Client: Which surface of the exosporium protein does this minibinder cover?

Consultant: It covers a patch made mostly of loops, with a few strand residues, where exposed hydrophobic side chains lie among polar and charged ones. Every structure and every effect on binding discussed here is computed, not measured.

Client: The target's sequence is MFFSDDCKTIKIDCEARVVNTLPAFGFAFNASTPQFAVLETPLLLPSINPNPDISVPVINDTVSTGTGIRIKKTGIYQISYSLTISLDNIPVVSEVTRFFLTIDTPNNIIPGSGTAVRSNVVGTGEVDISSTVILINLNSGNLIQIVPVEVAGKVDIRSAALTIVQIGE

The starting binder, 87 residues long, is SDELLKDFQKLVPAVLAYVEDGKEIKIPKNIKKLAKELLKEYSKEEAYEIVYENLKEMMEKGFGIKIDEKIKEGLEEAIKKLKEELN

How do they meet?

Consultant: The binder's first helix runs from the target's Lys154, past Phe36 and Leu44, to Arg70, while its third helix reaches the target's Thr33 and Gln35. Each round's mutations are made on the parent, the best design so far, and judged against it.

Client: What happens with V12I and F63K?

Consultant: The pair is predicted to diminish binding. In the parent, binder Val12 and Phe63 both touch the target's Leu44, and Phe63 also lies against Thr33 and Gln35. The variant cannot be placed reliably. Lysine may be a poor substitute for a ring on that surface, but this round cannot separate the mutations.

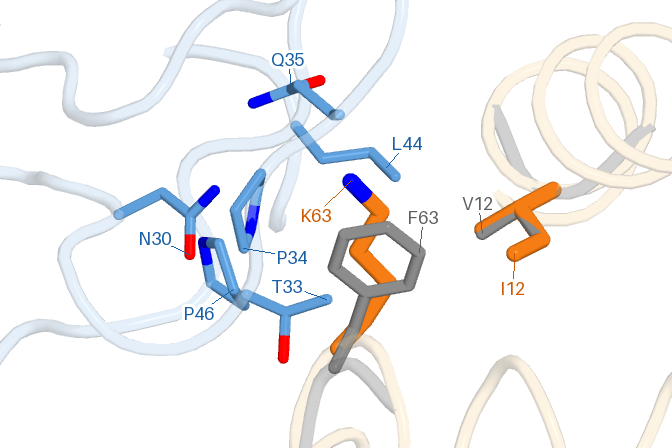
V12I and F63K on the parent's pose near target Thr33, Gln35 and Leu44, with old side chains gray, new ones orange and target residues blue. Throughout, dashed lines are the polar contacts of just the one model drawn; only those that persist from model to model count as bonds in the text.

Client: And E20K with D21E?

Consultant: That gives a predicted loss. Binder Glu20 and Asp21 form salt bridges with the target's Arg70, and Glu20 also touches Thr65. The variant's position is uncertain, though a lysine facing arginine would plausibly turn attraction into repulsion. The longer acid at 21 may contribute too.

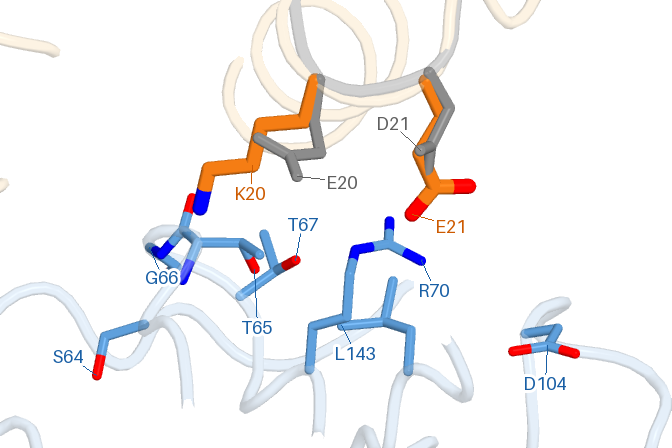
E20K and D21E, laid onto the parent's pose near target Thr65 and Arg70.

Client: What about Q9Y alone?

Consultant: It is predicted to diminish binding. Binder Gln9 rests against the target's Gln35 and Phe36 and hydrogen-bonds to the Phe36 backbone. With tyrosine, no dependable arrangement emerges, perhaps because a bulky ring cannot reproduce the amide's bond.

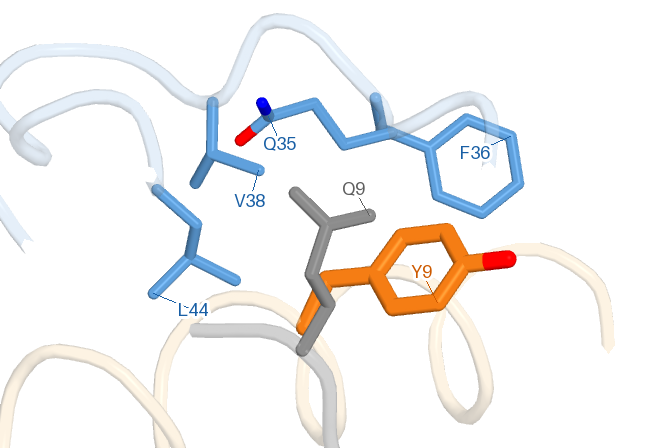
Q9Y, overlaid on the parent's pose beside target Gln35 and Phe36.

Client: How does V12I do with L39M?

Consultant: The result is a large predicted gain, and this becomes the parent. Binder Ile12 touches the target's Leu44 as valine did, while position 39, in the second helix, makes no lasting target contact as leucine or methionine. Binder Leu5 now reaches target Phe36, and binder Pro13 reaches target Thr67. Isoleucine's extra carbon may fit the hydrophobic surface better, or methionine may adjust the fold; neither can be credited alone.

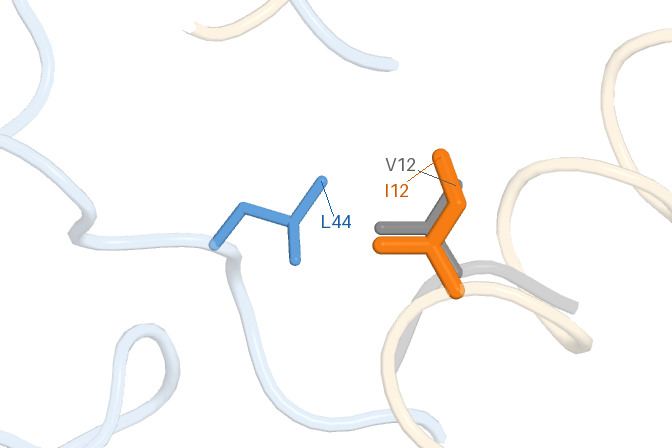
V12I beside the target's Leu44.

Client: Suppose Q9R is combined with I12V.

Consultant: Binding is predicted to diminish sharply, and the model cannot settle on a placement. The binder gives up Gln9, with its bond to the target's Phe36 backbone, and shortens the side chain against Leu44. The starting design docks with valine there, so I suspect the arginine more, although both may matter.

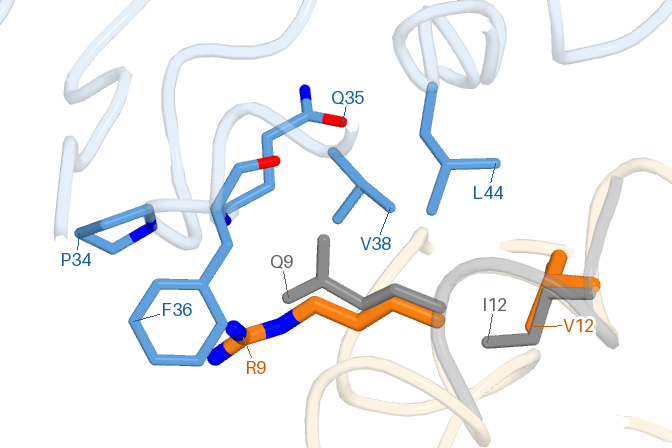
Q9R and I12V, set on the parent's pose near target Gln35, Phe36 and Leu44.

Client: What does G62L do?

Consultant: It brings a predicted loss. Binder position 62 hydrogen-bonds through its backbone to the target's Thr33 as either glycine or leucine, so the contacts don't explain the result. Glycine may allow a backbone shape that leucine strains.

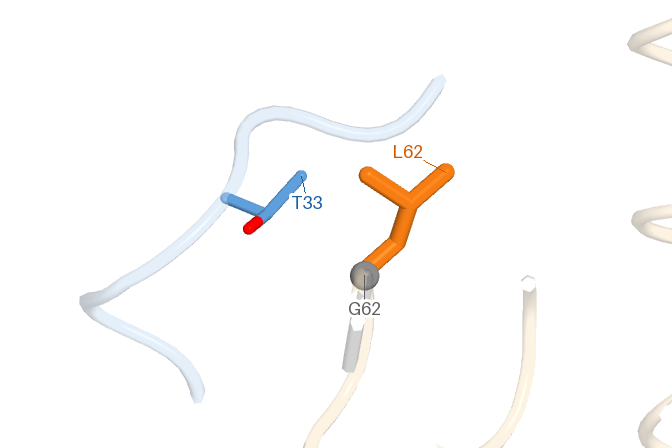
G62L next to the target's Thr33.

Client: How about Q9K and E20R?

Consultant: Together they produce a large predicted loss, with no trustworthy pose. Binder Gln9 bonds to the target's Phe36 backbone in the parent, and Glu20 pairs with the target's Arg70. Lysine lacks the amide, and arginine brings like charges together, so either could be responsible.

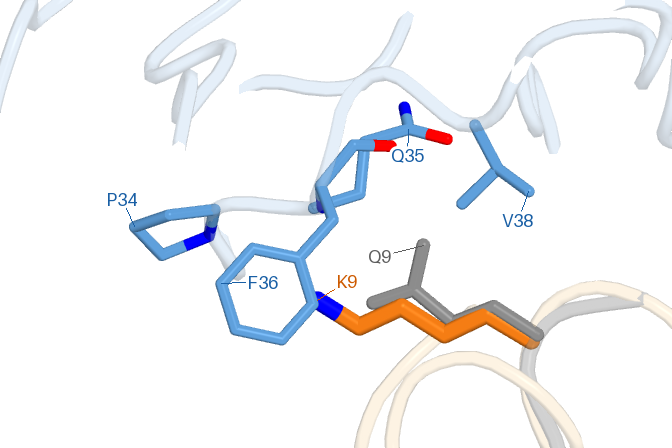
Q9K, laid onto the parent's pose near target Gln35 and Phe36.

Client: And P13L with L16P?

Consultant: They are predicted to diminish binding greatly. Binder Pro13 touches the target's Leu44 and Thr67, and binder Leu16 touches Gly66; the variant has no clear docking position. Proline lacks the backbone hydrogen a helix uses, so a new one at 16 may distort the first helix. Leucine's own effect at 13 stays unknown.

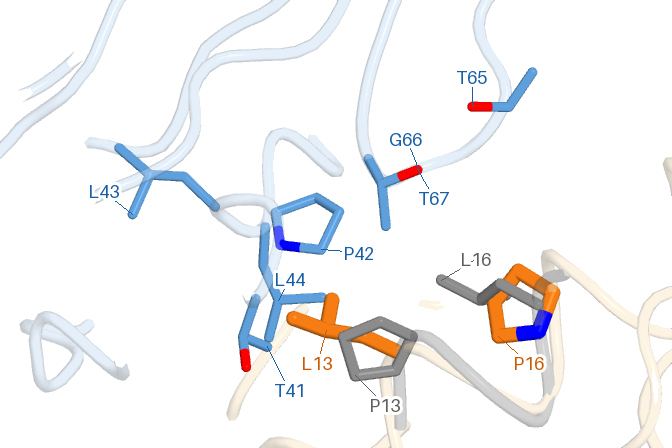
P13L and L16P, overlaid on the parent's pose near target Leu44, Gly66 and Thr67.

Client: What comes of L5M and L75M?

Consultant: They are predicted to boost binding, and both pass into the new parent. Binder Met5 lies against the target's Phe36, as leucine did, and binder Asp2 now touches that ring too. Position 75, in the fourth helix, has no stable target contact either way. Flexible methionine may mould better to the ring, but an indirect effect from 75 is also possible.

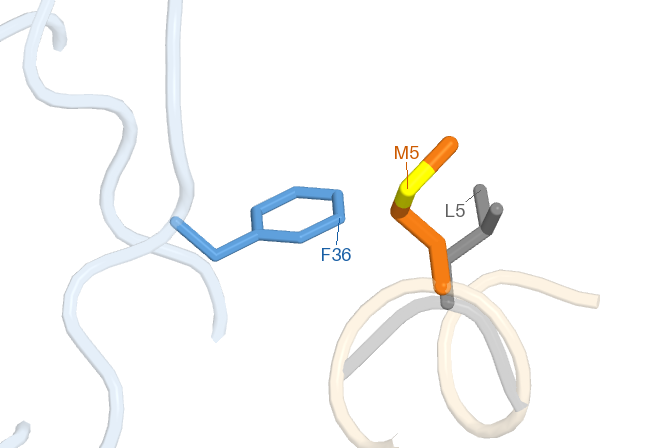
L5M against the target's Phe36.

Client: What about D2A with K23Y?

Consultant: A large predicted loss follows, and the complex becomes uncertain. In the parent, binder Asp2 touches the target's Phe36 and forms a salt bridge with Lys154, while binder Lys23, in a loop, only grazes the target's Asp104. Alanine offers less surface and no charge, and tyrosine removes a positive charge near an acid. Their shares cannot be separated.

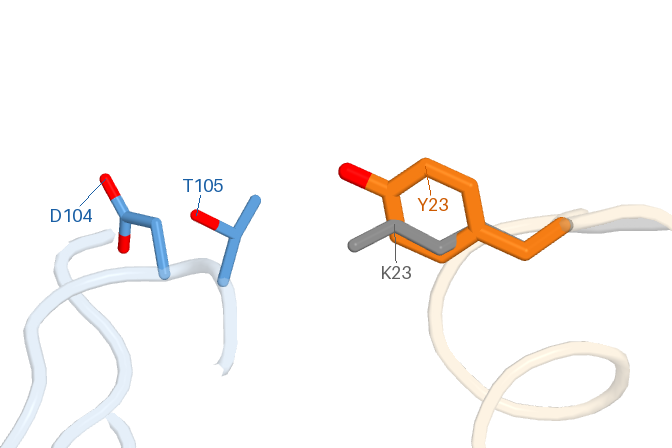
K23Y, set on the parent's pose near target Asp104 and Thr105.

Client: And Q9N with K23F?

Consultant: This pair is predicted to diminish binding steeply, leaving no convincing placement. Asparagine keeps the amide of binder Gln9 but is a carbon shorter, so it may fall short of the target's Phe36 backbone. Replacing binder Lys23 with a ring near the target's Asp104 could also hurt.

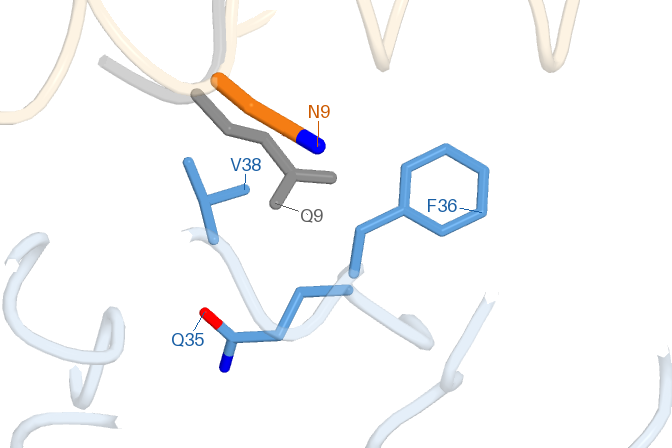
Q9N, laid onto the parent's pose beside target Gln35 and Phe36.

Client: What does F63L do by itself?

Consultant: It causes a large predicted loss. Binder Phe63 spans the target's Thr33, Gln35 and Leu44, and with leucine the binder cannot be positioned reliably. Leucine is hydrophobic too, which suggests that the site needs the ring's size or flat shape.

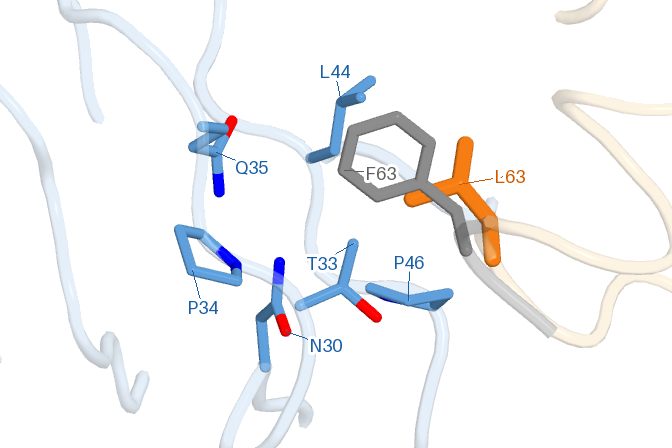
F63L among target Thr33, Gln35 and Leu44.

Client: And P13V by itself?

Consultant: That is predicted to boost binding substantially, and it becomes the parent. Binder Val13 keeps proline's contacts with the target's Leu44 and Thr67 and adds Thr41 and Pro42, while binder Leu16 regains a contact with Thr67 seen in the starting design. Valine probably fills this spot better, and restoring a backbone hydrogen may steady the helix.

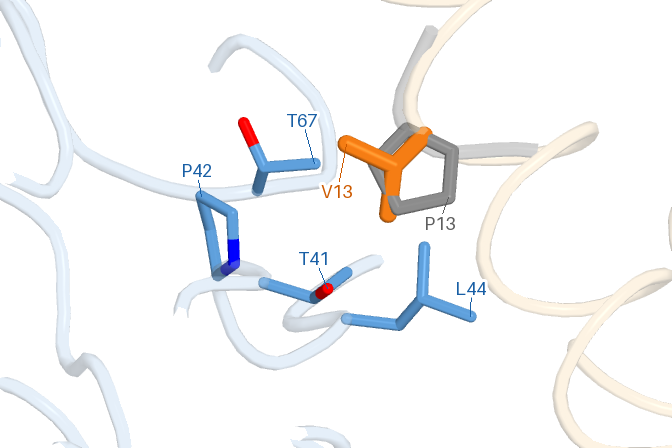
P13V among target Thr41, Pro42, Leu44 and Thr67.

Client: What happens with V13F and F63N?

Consultant: The predicted loss is large, with no dependable pose. Phenylalanine may crowd the place binder Val13 occupies among the target's Thr41, Pro42, Leu44 and Thr67. Small, polar asparagine also removes the binder's ring from Thr33, Gln35 and Leu44. Given the F63L result, that alone might suffice.

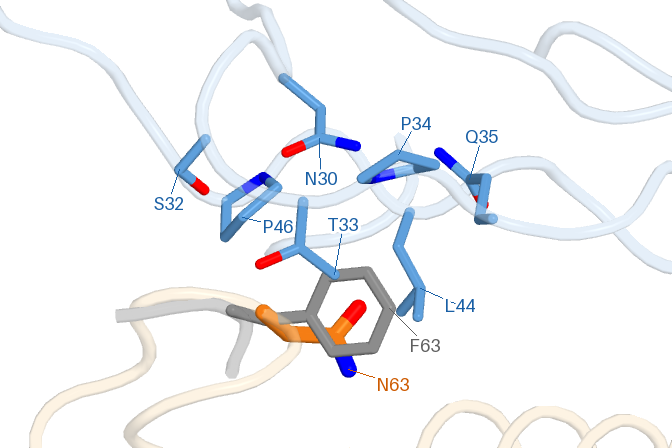
F63N, overlaid on the parent's pose near target Thr33, Gln35 and Leu44.

Client: How do K33E and G62E fare?

Consultant: Predicted binding is essentially unchanged, so the parent stays. Binder position 33 has no persistent target contact with either charge, and binder position 62 only brushes the target's Ser32 and Thr33 as glycine or glutamate. Glycine therefore seems dispensable, which weakens the backbone-strain explanation for G62L.

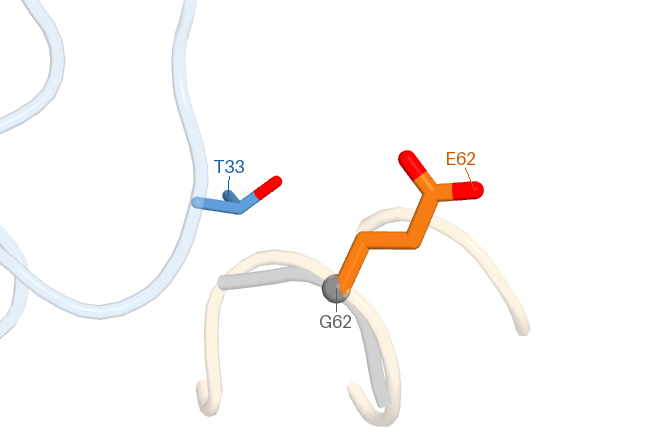
G62E beside the target's Thr33.

Client: What about D2V?

Consultant: It makes no real difference to predicted binding, and the parent is kept. Binder Val2 still touches the target's Phe36 and Lys154 but loses the salt bridge, while binder Lys6 gains a hydrogen bond to the target's Gly153 backbone. These may offset each other. The lost bridge alone thus seems unlikely to explain the D2A and K23Y result.

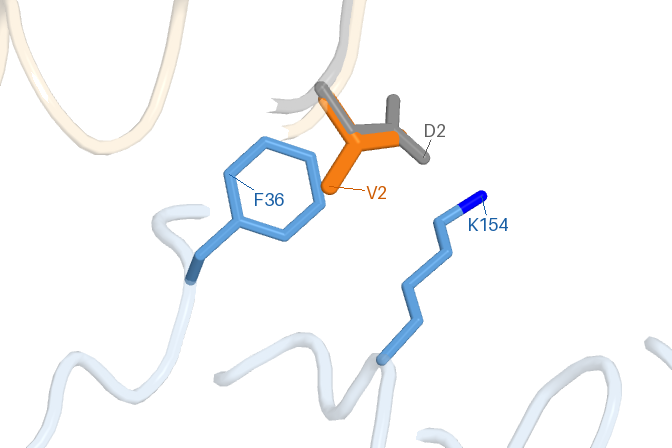
D2V near target Phe36 and Lys154.

Client: Which design comes out best overall?

Consultant: The one carrying L5M, V12I, P13V, L39M and L75M, which shows a large predicted gain over the start and a confidently modelled interface. Its sequence is SDELMKDFQKLIVAVLAYVEDGKEIKIPKNIKKLAKELMKEYSKEEAYEIVYENLKEMMEKGFGIKIDEKIKEGMEEAIKKLKEELN

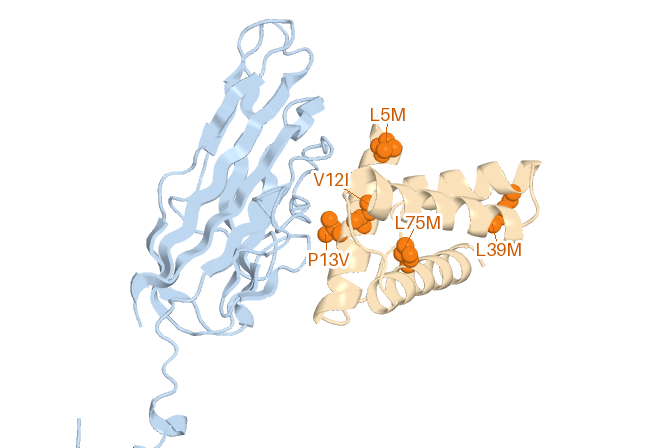
The whole final complex, with the target pale blue, the binder pale orange and side chains that differ from the start as orange spheres.

Client: So what does this target want from a binder?

Consultant: The predictions favor hydrophobic cover around the target's Leu44, from binder Ile12, a compact valine at 13 and the ring of Phe63, with Leu16 alongside at the target's Gly66 and Thr67. At the target's Phe36, they favor binder Met5 against the ring and Gln9 bonding to the backbone. Acids at binder positions 20 and 21 suit the target's Arg70, while position 2 accepts aspartate or valine. The support is most direct for Gln9, Val13 and Phe63, where single mutations isolate the effect.

The predictions argue against replacing binder Gln9 or Phe63, and against leucine at 62. With less certainty, because the mutations come in pairs, they also discourage positive charge at 20, proline at 16 and aromatic rings at 23.